# Designing a nanobody against deoxyuridine 5'-triphosphate nucleotidohydrolase

The target is deoxyuridine 5'-triphosphate nucleotidohydrolase: MSEENLELKVEKLSADAILPTRGTEQSVGLDLYSNVEATIKPHDRTAIETGIAVAIPRGYYGRVASRSGLSLKFGLEVGAGVIDPDYRGPLVVILYNHSNIEYKVTKGSRIAQLICEKCALPAIVEVAAGSFKSEKDLQTERGTKGFGSTGV

The starting nanobody, numbered sequentially along its chain: QVQLVESGGGLVQAGGSLRLACIASGRTDSLFWMAWFRQAPGKEREFVAAIIESGRYTYYGESVKGRFTISRDNAKNTVYLQMNRLKPEDTAVYFCAARESLFSNPYSPRSYDFWGQGTQVTVSS

Backbone model:
Amino acid sequence: MSEENLELKVEKLSADAILPTRGTEQSVGLDLYSNVEATIKPHDRTAIETGIAVAIPRGYYGRVASRSGLSLKFGLEVGAGVIDPDYRGPLVVILYNHSNIEYKVTKGSRIAQLICEKCALPAIVEVAAGSFKSEKDLQTERGTKGFGSTGV
Amino acid sequence: QVQLVESGGGLVQAGGSLRLACIASGRTDSLFWMAWFRQAPGKEREFVAAIIESGRYTYYGESVKGRFTISRDNAKNTVYLQMNRLKPEDTAVYFCAARESLFSNPYSPRSYDFWGQGTQVTVSS
């Protein structure tokens, strides 16, 4: 199908940038590499340049996500991270350090991952005030299957 | 709050040069993108140039590519626009803009949160 032929077009903005890599053929995340040296102070954050730009396929958005090992061992977390499919500027990783120890980002190290996620772009339709107060509108399929159920 | 103040506009003959400056004040450590736009009478704002915080990557509108250079001095919280080989069609009010959003394309005025008052550039033939 068309998804099997999807391409992520990547431009190196610096000659020494590293293209995203997939750990295994079934890994959903593509490793993102730092193109800079940086130090993230305890309880602070820094924007880390990857030295690349990407073209996320139409019908998807890019999500920049934390790497679990960095989060568990070093208290690192990616902030924000939504990449629109028409964005062509530099791909930057916002990296928070929640620990009491500074973290040194080395050039060429893996700092985050990129996931291409399917999404809809619905048109926004305003409804009149009070439109959602009828008994029918207050009932949803969220009852026993609510998305906010975290019980597992 | 962020305030942006432009300077360096004026009257210049075609073929001449001008250097615009934009000084940012207030909470400037969050201004990842800074840019210049321009607006001629009766026209919409046109993207001129943008630069990221590090200064490593710059972007230009097609009409100014090769003639204008954007640069940034973070120690002075200042962004510059060097305008060379000016043409009468470069006549406009030039606005400095800045934003905190990282992942919006630099070309759209809608993506910028903070704006200066503008400085007039007039290029005579």
């Amino acid at each position: 199908m068309s998804e099997e032929n999807l391409e992520l077009k990547v431009e190196k903005l610096s000659a020494d940038a590293i293209l995203p890599t997939r750990g295994t053929e079934q890994s959903v995340g593509l490793d993102l590499y730092s193109n800079v040296e940086a130090t993230i102070k305890p309880h602070d954050r820094t924007a880390i340049e990857t030295g690349i730009a990407v073209a996320i396929p139409r019908g998807y958005y890019g999500r920049v996500a934390s790497r679990s090992g960095l989060s568990l061992k070093f208290g690192l977390e990616v902030g924000a991270g939504v990449i629109d499919p028409d964005y062509r500027g530099p791909l930057v990783v916002i990296l928070y350090n929640h620990s009491n120890i500074e973290y040194k980002v080395t050039k060429g190290s893996r700092i985050a991952q990129l996931i291409c996620e399917k999404c809809a772009l619905p048109a926004i339709v305003e409804v009149a005030a009070g439109s959602f107060k009828s008994e029918k509108d207050l009932q949803t399929e969220r009852g026993t299957k609510g998305f906010g159920s975290t019980g597992v | 709050q962020v305030q942006l103040v432009e300077s360096g506009g004026g009257l210049v003959q075609a073929g001449g040069s001008l250097r615009l400056a934009c000084i940012a004040s207030g909470r400037t450590d969050s201004l990842f993108w800074m840019a210049w736009f321009r607006q001629a009478p009766g026209k919409e704002r046109e993207f001129v140039a943008a630069i990221i915080e590090s200064g490593r990557y710059t972007y230009y509108g097609e009409s100014v590519k090769g003639r204008f250079t954007i640069s940034r001095d973070n120690a002075k919280n200042t962004v510059y626009l060097q305008m060379n080989r000016l043409k009468p069609e470069d006549t406009a009010v030039y606005f400095c803009a800045a934003r905190e959003s990282l992942f919006s394309n630099p070309y759209s005025p809608r993506s910028y949160d903070f704006w200066g008052q503008g400085t007039q550039v007039t290029v005579s033939s």

All structures and binding effects here are computed predictions, not measurements.

## Step 1

Is binding better after the nanobody mutations F32L/I52T, or not?

Prediction: Not. It's worse. In CDR1, F32 rests on target V92, a contact the smaller leucine does not hold. In CDR2, threonine at 52 still meets target P90, but binder R56 and Y57 lose their hydrogen bonds to target S14. The starting design remains the running best.

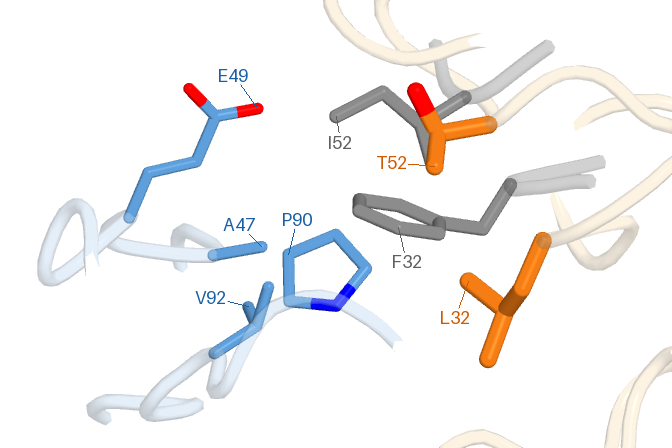
F32L/I52T near target E49, P90 and V92, with old side chains gray, new ones orange and target residues blue. Each close-up shows one of several predicted models, with close polar atoms joined by dashes; only those that persist from model to model count as bonds in the text.

## Step 2

Would F103G/R110N be a setback for this binder?

Prediction: Yes, binding worsens greatly, and the complex cannot be modelled reliably. In CDR3, F103 lies against target G81, V82, I83, Y87 and V92, whereas R110 has no stable contact. Glycine offers no side chain to cover that largely hydrophobic patch, which is the likelier cause.

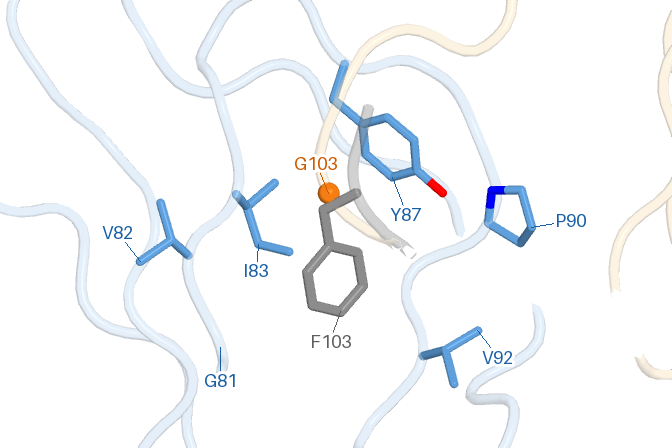
F103G beside target G81, V82, I83, Y87 and V92.

## Step 3

Is complex formation favored or disfavored by F32R/R56D?

Prediction: Strongly disfavored, with no dependable binding orientation. Binder R56 forms a salt bridge with target E49 and hydrogen bonds with target S14 and N35, so aspartate plausibly turns attraction into repulsion. F32R also puts a charge where the ring met target V92, and either mutation could be responsible.

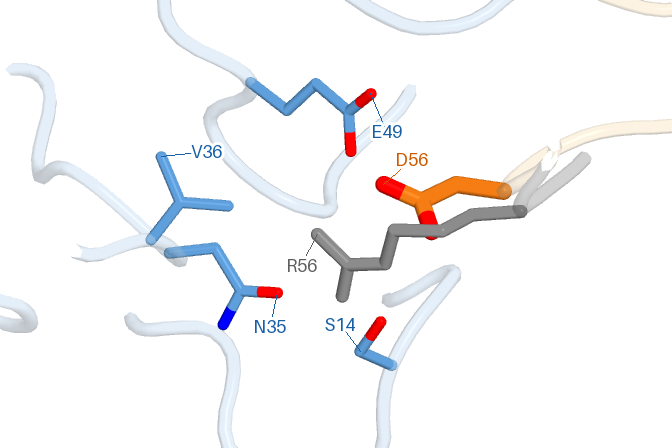
R56D, overlaid on the earlier design's pose, near target S14, N35 and E49.

## Step 4

Is binding better after W33M/L102V, or not?

Prediction: Not. It's far worse, and the binder's placement becomes uncertain. W33 in CDR1 sits on target P90, while L102 in CDR3 touches target V92 and I94 and hydrogen-bonds through its backbone to target Y87. Losing the ring against proline and shortening the leucine may both loosen the fit.

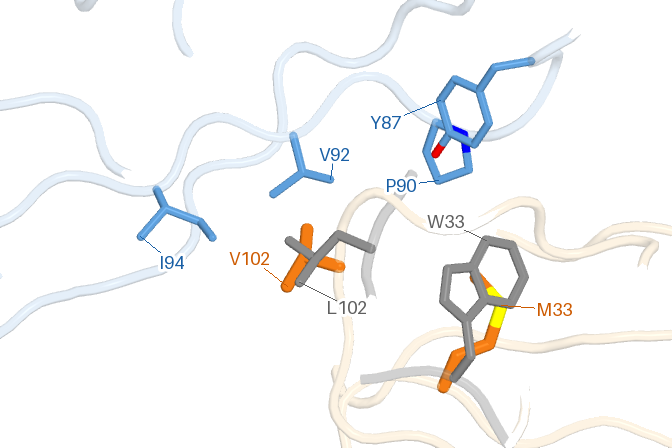
W33M/L102V with target Y87, P90, V92 and I94.

## Step 5

Would F103M/P106F be a step backward?

Prediction: No, a step forward. M103 keeps the phenylalanine's contacts, adds target L91 and makes a backbone-to-backbone hydrogen bond with target D84. Also in CDR3, F106 lies against target Y87 and G89, where proline had no lasting contact. A flexible chain may fit the patch better while the new ring extends it, though their effects are not separated.

Elsewhere, contacts with target E49 and D86 are added, while the hydrogen bonds to target S14 disappear and binder I52 leaves target P90. This becomes the running best.

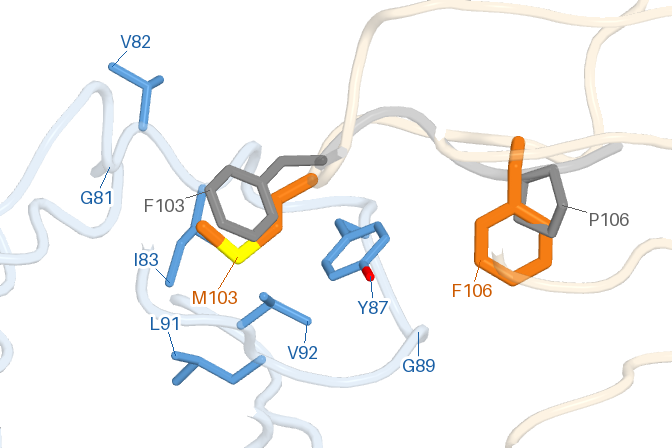
F103M/P106F among target V82, I83, Y87, G89, L91 and V92.

## Step 6

Is complex formation favored or disfavored by E53L/R99K?

Prediction: Favored. Neither position 53 in CDR2 nor 99 in CDR3 holds a contact with the target, before or after. Binder I52 regains target P90, which suggests an indirect effect on loop shape, but direct contacts do not explain the gain. Both mutations are carried forward.

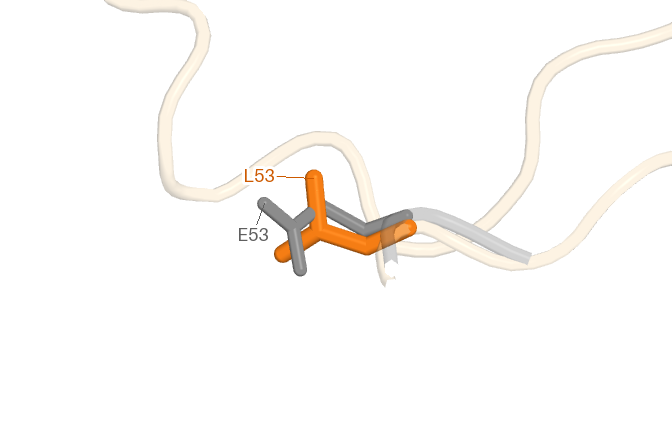
E53L, with no target residue near enough to draw.

## Step 7

Is binding better after L102V/M103K, or not?

Prediction: Not. It's far worse. Valine at 102 loses target V92 and only grazes Y87 and I94. Lysine at 103 gives up methionine's packing and backbone hydrogen bond, merely brushing target V82 and D84, probably because its charge is costly to bury. Binder W33 and F106 also leave target Y87, though binder F32 picks up target V92.

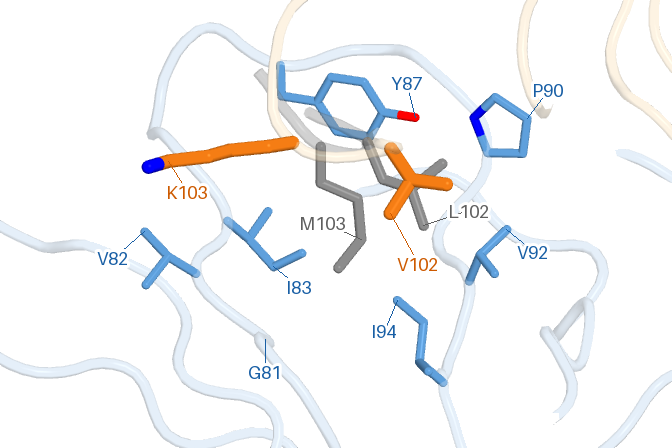
L102V/M103K facing target V82, I83, Y87, V92 and I94.

## Step 8

Would M103G/F106P set this binder back?

Prediction: Yes, binding worsens sharply. Glycine at 103 only skims target V82, D84 and Y87, and the restored proline at 106 loses the ring's contacts with target Y87 and G89. Binder R56 recovers its hydrogen bond to target S14, apparently too little to offset the lost CDR3 packing.

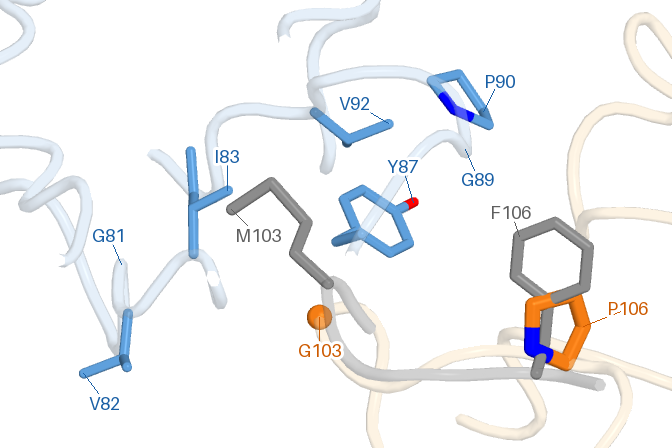
M103G/F106P next to target V82, I83, Y87 and G89.

## Step 9

Is complex formation favored or disfavored by Y57D/L102F?

Prediction: Strongly disfavored. Y57 in CDR2 spans target L13 and P90. Aspartate keeps only P90 and brings a negative charge close to target E49. Binder S54 loses its hydrogen bond to that glutamate, and binder R56 loses both its salt bridge and its bond to target N35. Since F102 retains leucine's contacts with target V92 and I94, repulsion is the stronger suspect.

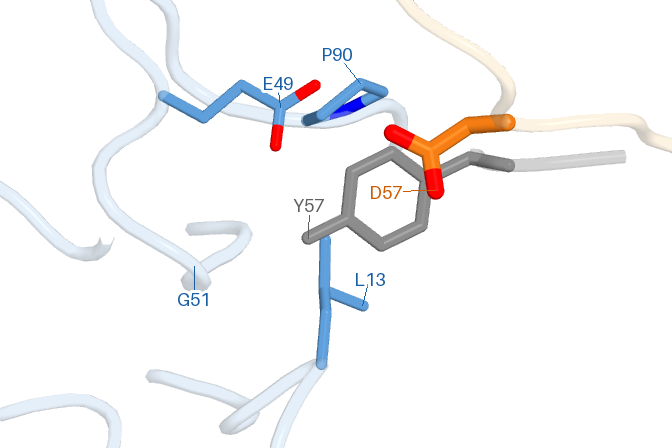
Y57D near target L13, E49, G51 and P90.

## Step 10

Is binding better after S104Y/Y107F, or not?

Prediction: Not. It's much worse. S104 in CDR3 lightly touches target D84 and Y87. Tyrosine there presses against D84, while binder M103 loses its backbone bond to that residue and binder W33 leaves target Y87. The bulk may displace the loop. Binder position 107 has no stable contact in either form.

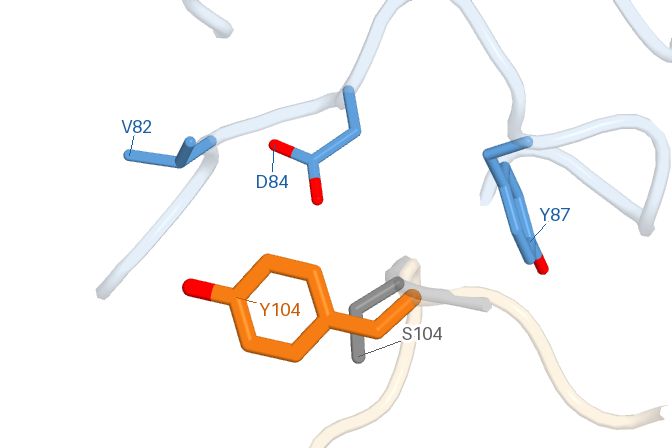
S104Y beside target V82, D84 and Y87.

## Step 11

Would Y57F/L102F be a step backward?

Prediction: Yes, binding worsens, and the contacts do not show why. F57 keeps target L13 and P90 and adds E49, while F102 keeps target V92 and I94 and gains a backbone hydrogen bond to Y87. Step 9 shares L102F and fares worse, suggesting that position 57 tolerates a neutral ring better than an acid.

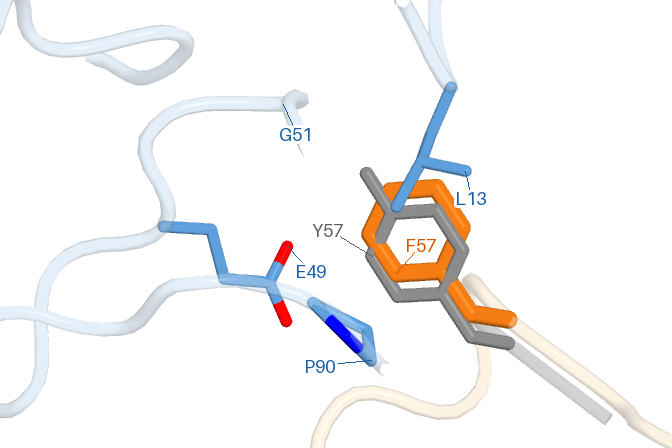
Y57F with target L13, E49, G51 and P90.

## Step 12

Is complex formation favored or disfavored by Y59R/F106I?

Prediction: Disfavored. At 59 in CDR2, arginine trades tyrosine's contact with target P90 for a hydrogen bond to the backbone of target R88. Isoleucine at 106 holds target Y87 but loses G89. Flat rings seem to suit this target loop better, though neither mutation is tested alone.

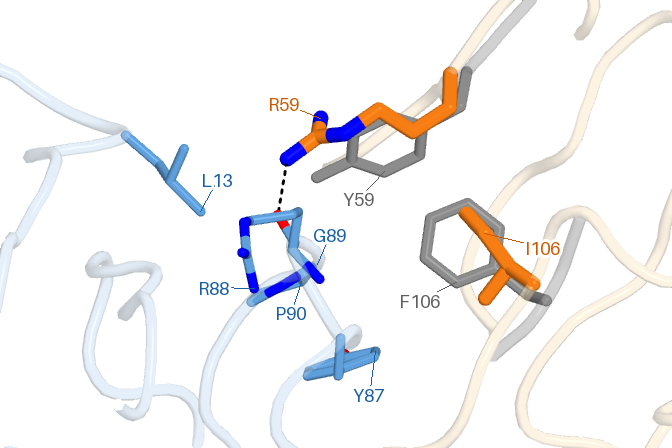
Y59R/F106I along target Y87, R88, G89 and P90.

## Step 13

Is binding better after Y57K/S104M, or not?

Prediction: Not. It's far worse, and no convincing bound arrangement emerges. Lysine could in principle pair with target E49, but it removes the ring covering target L13 and P90. Methionine at 104 may crowd the area around target D84, as tyrosine perhaps does in step 10.

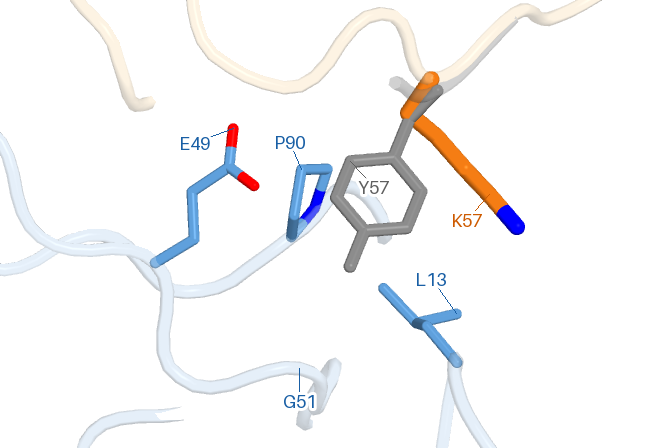
Y57K, overlaid on the earlier design's pose, near target L13, E49 and P90.

## Step 14

Would Y107R/S108N be a setback for this binder?

Prediction: No, a step forward. Neither CDR3 position engages the target steadily, before or after, so contacts leave the gain unexplained. A change in loop conformation or surface charge is possible. Both mutations join the running best.

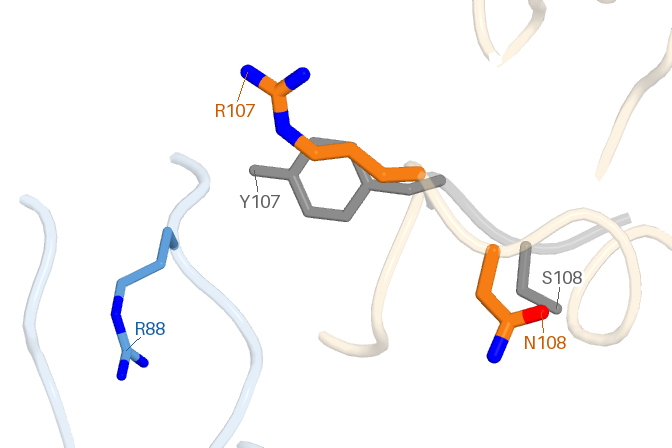
Y107R/S108N with target R88.

## Step 15

Is complex formation favored or disfavored by Y57L/Y59H?

Prediction: Strongly disfavored, and the binder cannot be placed with confidence. Both tyrosines rest on target P90, and Y57 also reaches target L13. The smaller leucine and histidine probably cover this surface less well. The running best is unchanged.

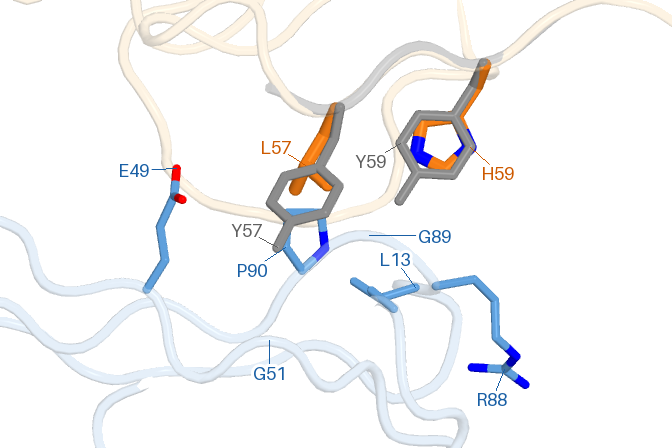
Y57L/Y59H, overlaid on the earlier design's pose, near target L13, E49, R88 and P90.

## What this target wants

The overall best is the design from step 14, carrying E53L/R99K/F103M/P106F/Y107R/S108N. It is predicted to bind far better than the start, with a confidently modelled interface.

Its sequence: QVQLVESGGGLVQAGGSLRLACIASGRTDSLFWMAWFRQAPGKEREFVAAIILSGRYTYYGESVKGRFTISRDNAKNTVYLQMNRLKPEDTAVYFCAAKESLMSNFRNPRSYDFWGQGTQVTVSS

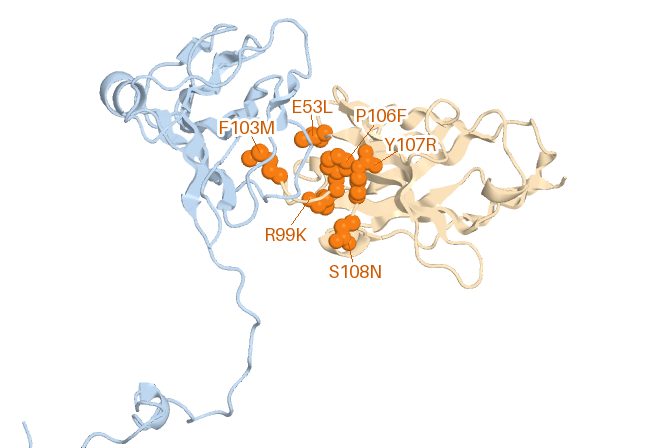
The final complex, with the target pale blue, the binder pale orange and the mutated side chains as orange spheres.

The predictions favor hydrophobic coverage of the target stretch from G81 to V92. In the binder's CDR3, that means a large nonpolar side chain at 103, with methionine there and phenylalanine at 106 the best pairing tried. Around them, the best design keeps leucine at 102 against target V92, a small serine at 104, and N105 hydrogen-bonded to target D86.

They also favor keeping the binder's aromatic W33, Y57 and Y59, along with I52, around target P90. Target E49 is best served by a hydrogen bond from binder S54 and a positive charge at binder 56. Positions without direct contacts can help too, as the pairs E53L/R99K and Y107R/S108N suggest.

The predictions argue against acids at binder 56 or 57, glycine or lysine at 103, bulk at 104, valine or phenylalanine at 102, and loss of the rings around target P90. Because every mutation comes with a partner, these single-position preferences remain inferences.